User: The target is a MarR family winged helix-turn-helix transcriptional regulator from uncultured Megasphaera sp.

Target sequence: MDHLQAGHFFGIINRRSQAFITWACQAWNLSYSEYITLMALYQNDGCSQNDLCASLQSDKAMTARNVKLLEEKGFVRREQSGADKRFKYLSLTDQALAVQGKLESILKSWTDCVSRGIDEATLAKALSIMQLVADNAVHSDFALVWPEGREQHEK

Starting antibody Fv: VH: EVQLLESGPELVRLGASVKVSCKASGYTFTGGKMYWVKQSHGKSLEWIGYINIGPGRTSYNQKFKGKATLTVDKSSSTAFMHLNSLTSEDSAVYYCARKPHFKSLFKVNFYWGQGTSVTVSS VL: DIVMTQAAPSVPVTPGESVSISCRSSKSLLSVLGFIELYWFLQRPGQSPQLLIYRAFNRASGVPDRFSGSGSGTAFTLRISKVEAEDVGVYYCMQELESTGTFGGGTKLDVK

This is the structural model for those sequences.
Amino acid sequence: MDHLQAGHFFGIINRRSQAFITWACQAWNLSYSEYITLMALYQNDGCSQNDLCASLQSDKAMTARNVKLLEEKGFVRREQSGADKRFKYLSLTDQALAVQGKLESILKSWTDCVSRGIDEATLAKALSIMQLVADNAVHSDFALVWPEGREQHEK
Amino acid sequence: EVQLLESGPELVRLGASVKVSCKASGYTFTGGKMYWVKQSHGKSLEWIGYINIGPGRTSYNQKFKGKATLTVDKSSSTAFMHLNSLTSEDSAVYYCARKPHFKSLFKVNFYWGQGTSVTVSS
Amino acid sequence: DIVMTQAAPSVPVTPGESVSISCRSSKSLLSVLGFIELYWFLQRPGQSPQLLIYRAFNRASGVPDRFSGSGSGTAFTLRISKVEAEDVGVYYCMQELESTGTFGGGTKLDVK
């Protein structure tokens, strides 16, 4: 496999997706990061910030920043567990729920565009393969992937 | 590991109400969705609705709006389903089922209670 | 509501053979996040349902390799290779694309 070519395609798809979502989400004053964080919360309403961070495969500082911005913009609020007041959850507000369909349709429009000319069976297989690739990346151990890099970092 | 223990079988009269409980164990009853599912004898599974344990927000299948009410008691790690105005069509096995929050981007778990038989008699 | 259809109420099989169970949805189950929100459950006689396949293709924890899911769009298949006696039960597909899920009618695997 030509690894340079695959990395190039992933880069193009990512940059163009970010550009489109940024452009489309201006009406709600959402950055790309905030949009992605909010989309994950639609799948995980009521989760902790740590759960959200793990779900996004993002660092804690970035997750915290995006949650704070979403809270300030009225999409998310922090709530305490009734049983354990130290334990806090992220809840979608009525404002967030009211616009969920429109925000989801933005991404659907993009995916429909970039998948034009691909039959559904082929697309599903491609998505299955991409999921396996993403899962391998998420569970990678960099020191096992490139042992020379471990020696450089430990010294 | 999440384990769900439902309340025992119920024999109830036409027009009465019943409350089924679903007690969770496995430490953290703080997030995720608790689903409720109906299965009439010899028939398919039927989605009643869910409660999002954290915020307490509910969503119901239209067929069950006004029939079922879902609640949680976080202090006892117990979810409840209340069925009102019982008829013979409400006789079924009722399952609770839990889908916890994702621990990773791609993995999904689904845990089921053992089922509660509700029998409505005249 | 998204309608889930399992056209075959029962499928006969001989132990050791392979079988496929079909499911159709009234609309595409591809989510905006790129997941196909199609799930397969097994309900063995006298037991609660058990998750077999999530998001169309992925085996749940502890599920043997002989179970696999495939499909796209509105048509989905659960395959069971080398059927064993313990595979007896009713197989349900379910969608959870929207906030409200729906089940198919079930397909009984009739092991002869």
């Amino acid at each position: 496999m030509d690894h340079l070519q695959a990395g190039h395609f992933f880069g193009i798809i990512n940059r163009r997706s970010q550009a489109f979502i940024t452009w489309a989400c201006q009406a709600w004053n959402l950055s790309y990061s905030e949009y992605i964080t909010l989309m994950a919360l639609y799948q995980n309403d009521g989760c902790s910030q740590n759960d959200l961070c793990a779900s996004l495969q993002s660092d804690k500082a970035m997750t915290a920043r995006n949650v704070k911005l979403l809270e300030e913009k009225g999409f998310v609020r922090r709530e305490q567990s009734g049983a354990d007041k130290r334990f806090k959850y992220l809840s979608l507000t009525d404002q967030a729920l009211a616009v969920q369909g429109k925000l989801e349709s933005i991404l659907k429009s993009w995916t429909d565009c970039v998948s034009r000319g691909i039959d559904e069976a082929t697309l599903a297989k491609a998505l299955s393969i991409m999921q396996l690739v993403a899962d391998n990346a998420v569970h990678s151990d960099f020191a096992l992937v490139w042992p020379e890099g471990r020696e450089q970092h430990e010294k | 590991e999440v384990q769900l223990l439902e309340s025992g079988p119920e024999l109830v009269r036409l027009g009465a109400s019943v409350k089924v409980s679903c007690k969770a164990s496995g430490y953290t009853f703080t997030g995720g969705k608790m689903y409720w599912v109906k299965q009439s004898h010899g028939k398919s599974l039927e989605w009643i609705g869910y409660i999002n344990i954290g915020p307490g927000r509910t969503s119901y299948n239209q067929k069950f709006k006004g029939k079922a009410t879902l609640t949680v008691d976080k202090s006892s790690s117990t979810a409840f389903m209340h069925l009102n105005s019982l008829t013979s069509e409400d006789s079924a096995v009722y399952y609770c089922a839990r889908k916890p929050h994702f621990k990773s981007l791609f993995k999904v778990n689904f845990y089921w209670g053992q089922g509660t038989s509700v029998t409505v008699s005249s | 509501d998204i309608v889930m259809t399992q056209a075959a109420p029962s499928v006969p099989v001989t132990p050791g053979e392979s079988v496929s169970i079909s499911c159709r949805s009234s609309k595409s189950l591809l989510s905006v996040l790129g997941f196909i929100e199609l799930y397969w459950f097994l309900q063995r006689p006298g037991q609660s349902p058990q998750l077999l396949i999530y998001r169309a293709f992925n085996r749940a924890s502890g599920v043997p390799d002989r179970f696999s899911g495939s499909g796209s769009g509105t048509a989905f298949t659960l395959r069971i290779s080398k059927v064993e006696a313990e595979d007896v039960g009713v197989y349900y597909c379910m969608q959870e694309l929207e906030s409200t899920g729906t089940f198919g009618g079930g397909t009984k695997l009739d092991v002869k």

Advisor: All structures and outcomes here are computed predictions, untested by experiment.

User: Numbering each chain sequentially, with H: for heavy, L: for light and no prefix for the target, does H:H101F leave binding unchanged?

Advisor: Yes, predicted binding is about the same, so histidine stays. In CDR-H3, it rests against N44, G46 and C47 and hydrogen-bonds to the C47 backbone. Phenylalanine loses that bond but keeps the packing and reaches D51, suggesting that another ring can serve here.

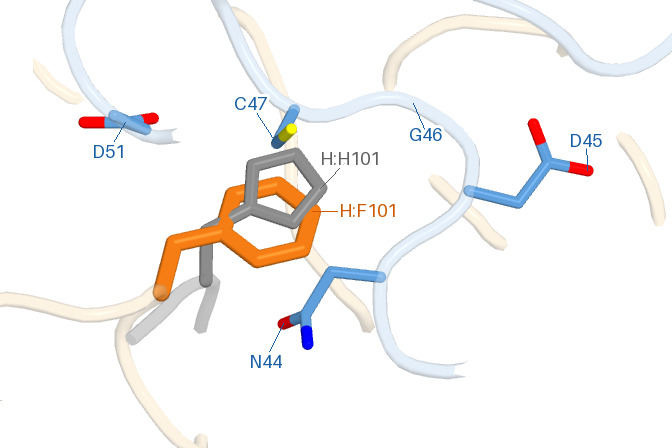
H:H101F, with the old side chain gray, the new one orange, and target residues including N44, C47 and D51 blue. Throughout, dashed lines are the polar contacts of just the one model drawn; only those that persist from model to model count as bonds in the text.

User: In what direction, if any, would H:P55T move binding?

Advisor: It is predicted to stay put, and proline remains. This CDR-H2 residue touches D45 and G46, while threonine keeps only D45. Elsewhere, H:F102 gains contact with target L52, and H:H101 loses its bond to C47.

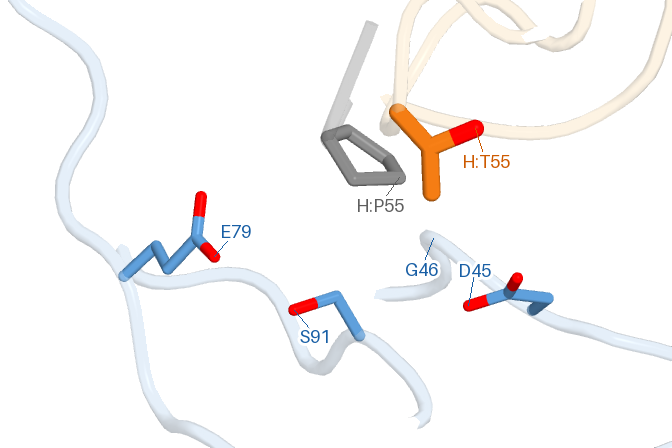
H:P55T near target D45 and G46.

User: H:T30S: good idea or bad idea for binding?

Advisor: Neither, really. Modelled binding holds steady, so threonine stays. In CDR-H1 it leans on F87 and Y89, which serine only grazes, so its methyl group seems to contribute little.

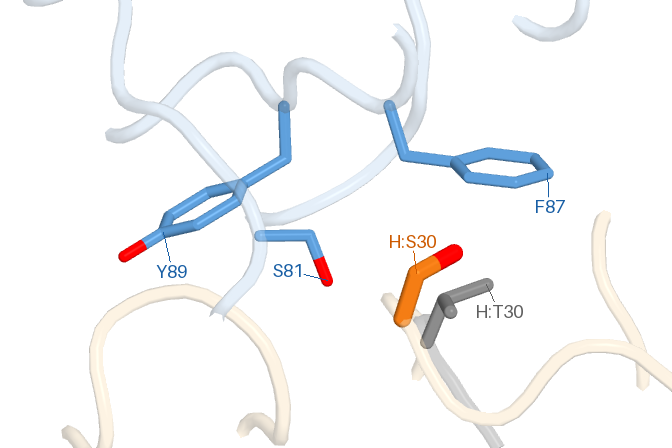
H:T30S near target S81, F87 and Y89.

User: Is H:F102K expected to keep, gain or lose binding?

Advisor: It is expected to lose binding and is dropped. The CDR-H3 phenylalanine lies against N44. The lysine design cannot be placed reliably, so contacts cannot explain the loss.

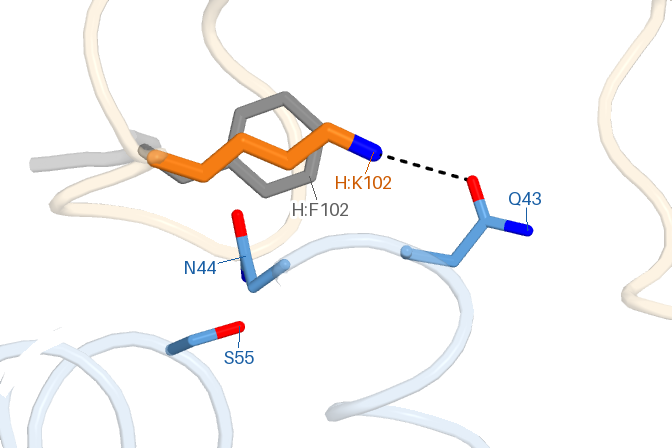
H:F102K near target Q43, N44 and S55.

User: Does L:L33Y leave binding unchanged?

Advisor: No, predicted binding goes up sharply, making this the best design so far. The CDR-L1 leucine touches only Q43. Tyrosine keeps that contact, reaches M39 and E104, and hydrogen-bonds to E104. Its larger ring and polar tip probably let it bridge these helical residues.

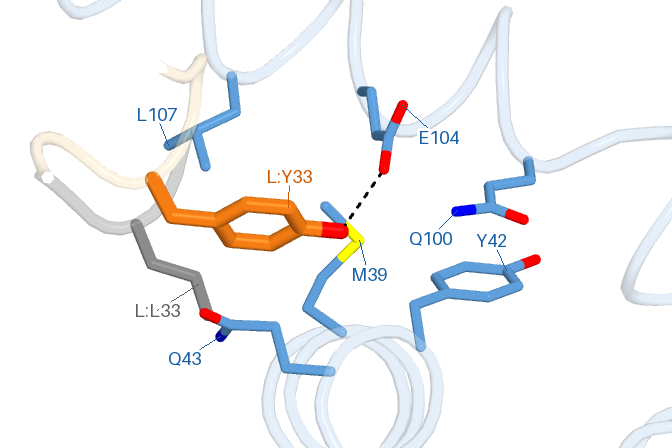
L:L33Y near target M39, Q43 and E104.

User: Which way, if any, would H:R57K move binding?

Advisor: Downward, in the prediction, so arginine stays. From CDR-H2 it forms a salt bridge with D45, hydrogen-bonds to the backbone of target L92 and rests on L97. Lysine merely brushes L97, although H:L105 gains contact with Q57. Charge alone apparently cannot replace arginine's reach and branched hydrogen-bond donors.

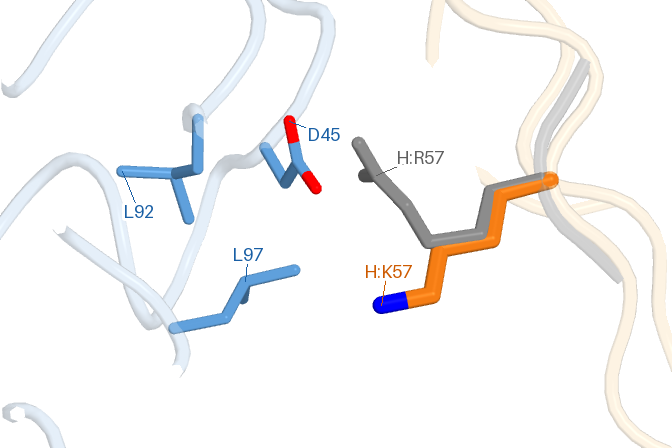
H:R57K near target D45, L92 and L97.

User: Is H:L105Q a good or bad idea?

Advisor: Neither; computed binding holds steady, and leucine remains. Glutamine turns this CDR-H3 residue's faint contact with S55 into a hydrogen bond, while H:F102 loses its packing against N44. The two effects may cancel.

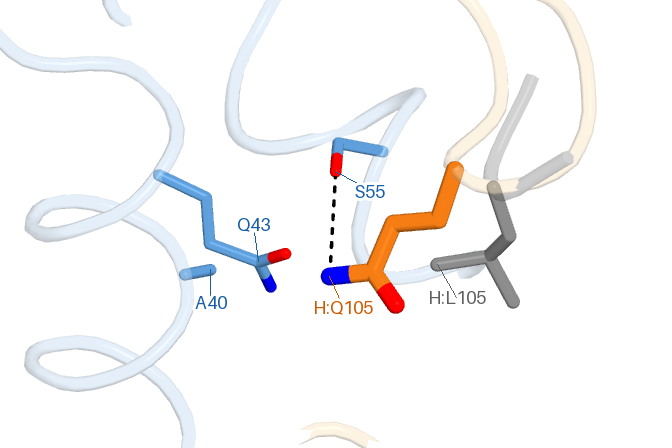
H:L105Q near target A40, Q43 and S55.

User: Should I expect H:G54N to keep, gain or lose binding?

Advisor: It is predicted to gain, and joins L:L33Y in the best design so far. The CDR-H2 glycine hydrogen-bonds to Y89 through its backbone, whereas asparagine packs against Y89. That added surface may outweigh the hydrogen bonds lost, including those from H:K74 to Y89 and L:N58 to Q131.

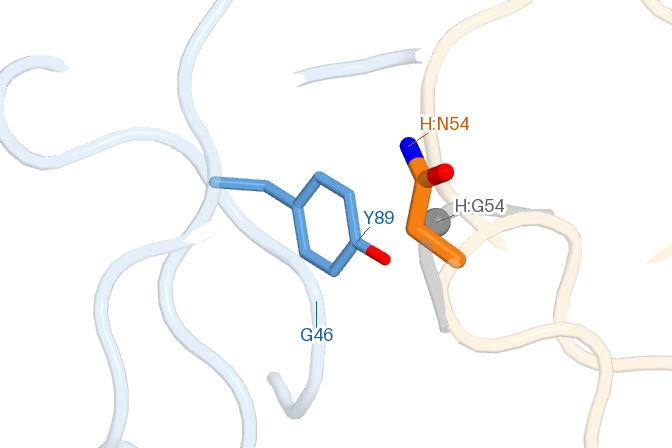
H:G54N near target G46 and Y89.

User: Does H:H101K leave binding unchanged?

Advisor: No, modelled binding falls steeply, so histidine stays. Here its ring fits against N44, G46 and C47, with hydrogen bonds to the D45 and C47 backbones. Lysine only skims N44. The neighbours suffer too: H:F102 loses its backbone bond to N44, and H:K103 its salt bridge with D51. A flexible, charged chain seems unable to seat this loop, despite added packing by H:F106 and L:Y33.

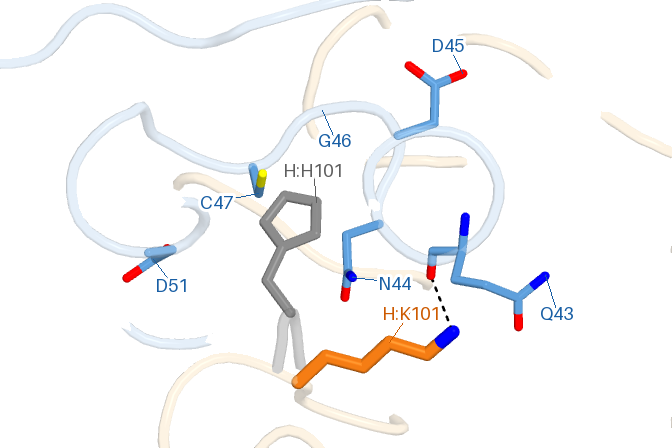
H:H101K near target N44, D45, G46 and C47.

User: In what direction, if any, would H:H101R move binding?

Advisor: Far downward, by prediction, and it is discarded. Arginine touches C47, bonds to the G46 backbone and forms a salt bridge with D51, while L:N58 regains Q131. But H:K103 loses D51, H:F102 its bond to N44, and H:N52 its bond to D45. With phenylalanine tolerated earlier and both long cations costly, this site appears to prefer a compact ring.

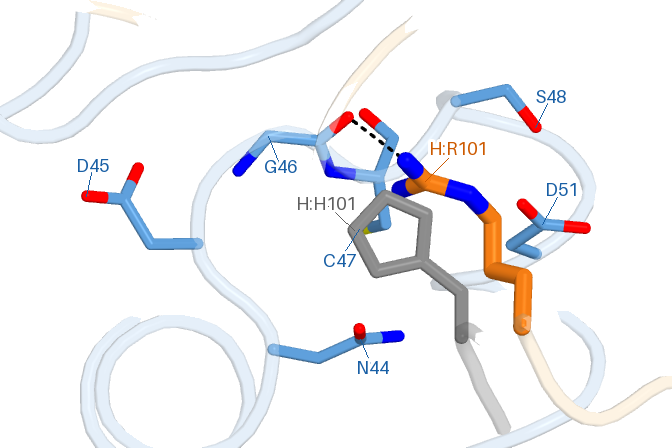
H:H101R near target G46, C47 and D51.

User: H:F102Y: good or bad for binding?

Advisor: Neither; expected binding is about level, so phenylalanine stays. Tyrosine preserves the packing and backbone bond with N44 and adds Q43. L:N58 gains a bond to Q131 as H:H101 loses one to C47. The hydroxyl offers no evident advantage.

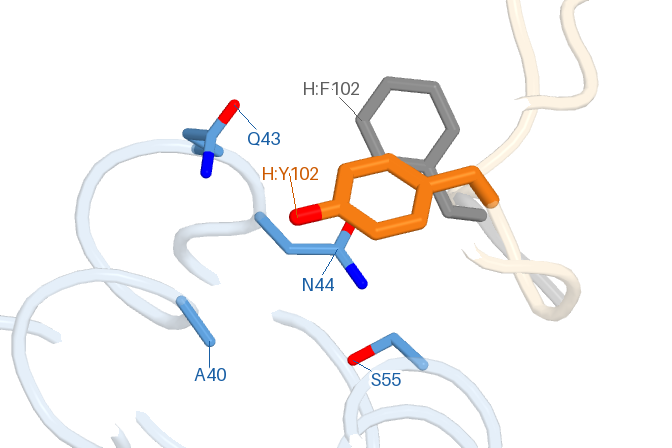
H:F102Y near target Q43 and N44.

User: On the best design so far, would H:P55T keep, gain or lose binding?

Advisor: This time it is predicted to gain, and it is carried forward. Proline grazes D45 and Y89, and threonine adds only light contact with G46 and S91. Around it, however, H:N54 gains hydrogen bonds with G46 and Y89, and H:R57 a salt bridge with D94, while H:H101 loses its bonds to D45 and C47. Removing proline's constraint may let CDR-H2 settle in a way that pays off with H:N54 present, which would explain the earlier neutral result.

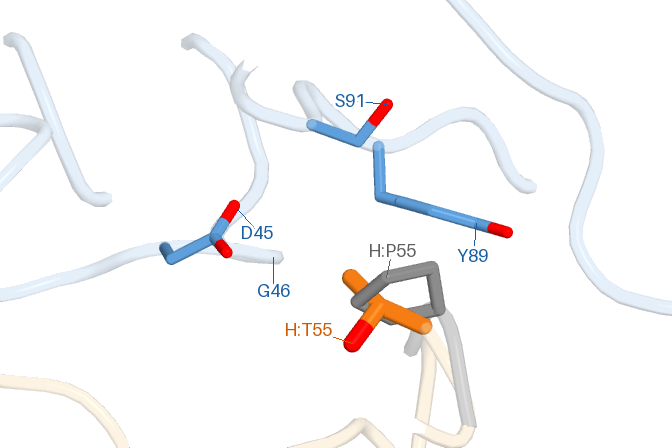
H:P55T near target D45, G46, Y89 and S91.

User: Does H:L105A leave binding unchanged?

Advisor: Yes, essentially unchanged in the prediction, and leucine stays. It now lies against Q57 and V138, which alanine hardly reaches, while H:N54 picks up packing against G46. Since glutamine is also tolerated, this side chain seems to matter little.

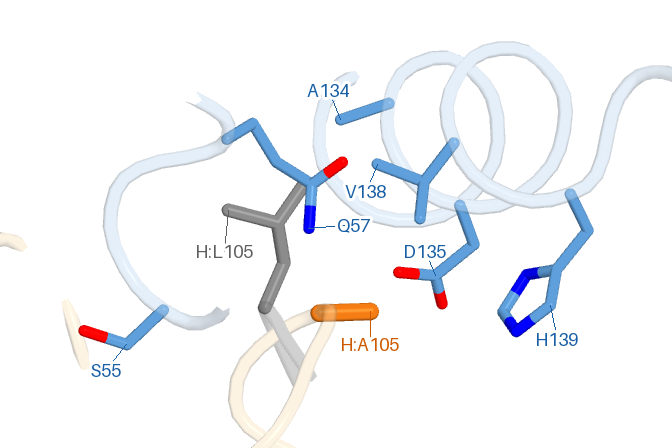
H:L105A near target Q57, D135 and V138.

User: Which way, if any, would L:L30Q move binding?

Advisor: Sharply downward, as modelled, so leucine remains. In CDR-L1 it packs against E120, which glutamine scarcely contacts. The hydrogen bonds from L:Y33 to E104 and H:H101 to N44 also disappear. The hydrophobic leucine may help position the loop, giving it influence beyond its own contact.

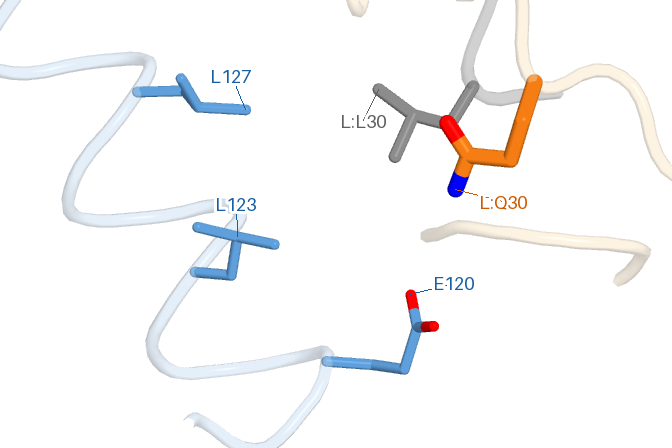
L:L30Q near target E120, L123 and L127.

User: Is H:F102P a good or bad idea?

Advisor: Neither; predicted binding holds, and phenylalanine stays. Proline gives up close packing with Q43 and N44 and the backbone bond to N44. H:H101 trades its N44 bond for one to C47 and reaches D51, perhaps compensating. An aromatic ring thus seems optional here, although lysine fares poorly.

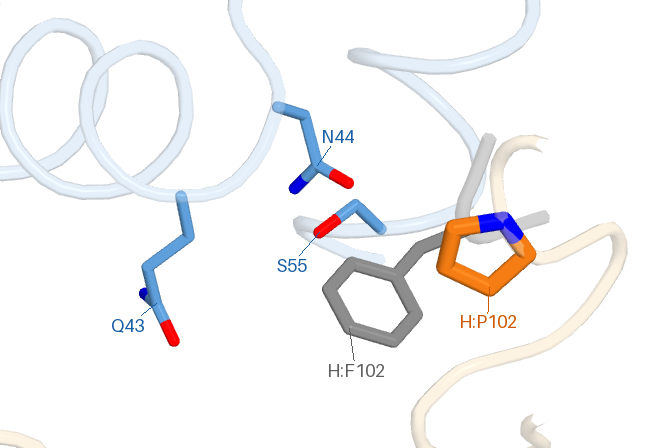
H:F102P near target Q43, N44 and S55.

User: Is L:Y33I expected to keep, gain or lose binding?

Advisor: It is expected to lose binding, so tyrosine stays. Isoleucine retains target Q43 and L107 but loses M39 and E104, hydrogen bond included, though H:K103 gains a backbone bond with S55. Like leucine, it probably lacks the reach and polar tip this site favors.

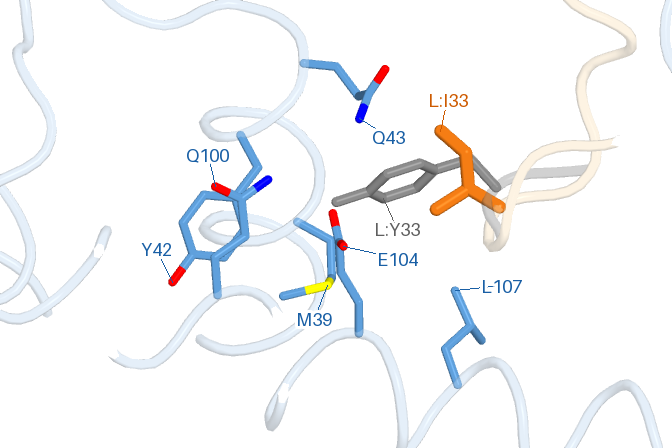
L:Y33I near target M39, Q43, E104 and L107.

User: Does L:R55K leave binding unchanged?

Advisor: Yes, computed binding is about the same, and arginine remains. Neither residue makes a consistent target contact from this CDR-L2 position.

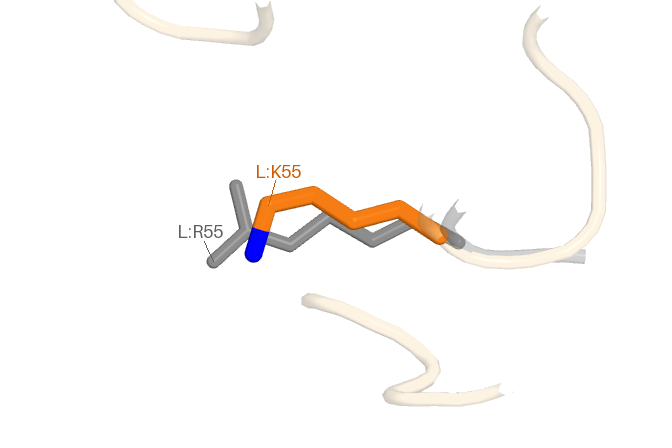
L:R55K, with no target residue close enough to draw.

User: Which design is best overall?

Advisor: The one carrying L:L33Y + H:G54N + H:P55T. It is predicted to bind far better than the start, with a confidently modelled interface.

Final sequence: VH: EVQLLESGPELVRLGASVKVSCKASGYTFTGGKMYWVKQSHGKSLEWIGYININTGRTSYNQKFKGKATLTVDKSSSTAFMHLNSLTSEDSAVYYCARKPHFKSLFKVNFYWGQGTSVTVSS VL: DIVMTQAAPSVPVTPGESVSISCRSSKSLLSVYGFIELYWFLQRPGQSPQLLIYRAFNRASGVPDRFSGSGSGTAFTLRISKVEAEDVGVYYCMQELESTGTFGGGTKLDVK

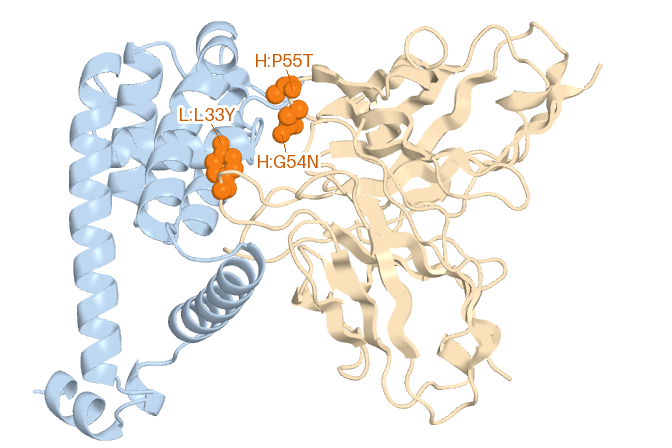
The final complex, with the target pale blue, the binder pale orange and the substituted side chains as orange spheres.

User: What does this target want from a binder?

Advisor: The predictions favor a heavy chain that grips the target's N44 to C47 loop. That means a compact ring at H:101, and arginine at H:57 to reach D45, D94 and the L92 backbone. Asparagine at H:54 suits Y89, with threonine beside it at H:55. On the light chain, they favor tyrosine at L:33, spanning M39, Q43, E104 and L107, and leucine at L:30 against E120.

H:30, H:105 and L:55 tolerate the substitutions tried, and H:102 accepts tyrosine or proline. The predictions argue against lysine or arginine at H:101, lysine at H:57 or H:102, glutamine at L:30, and leucine or isoleucine at L:33. A new hydrogen bond or salt bridge is best judged together with what its neighbours lose.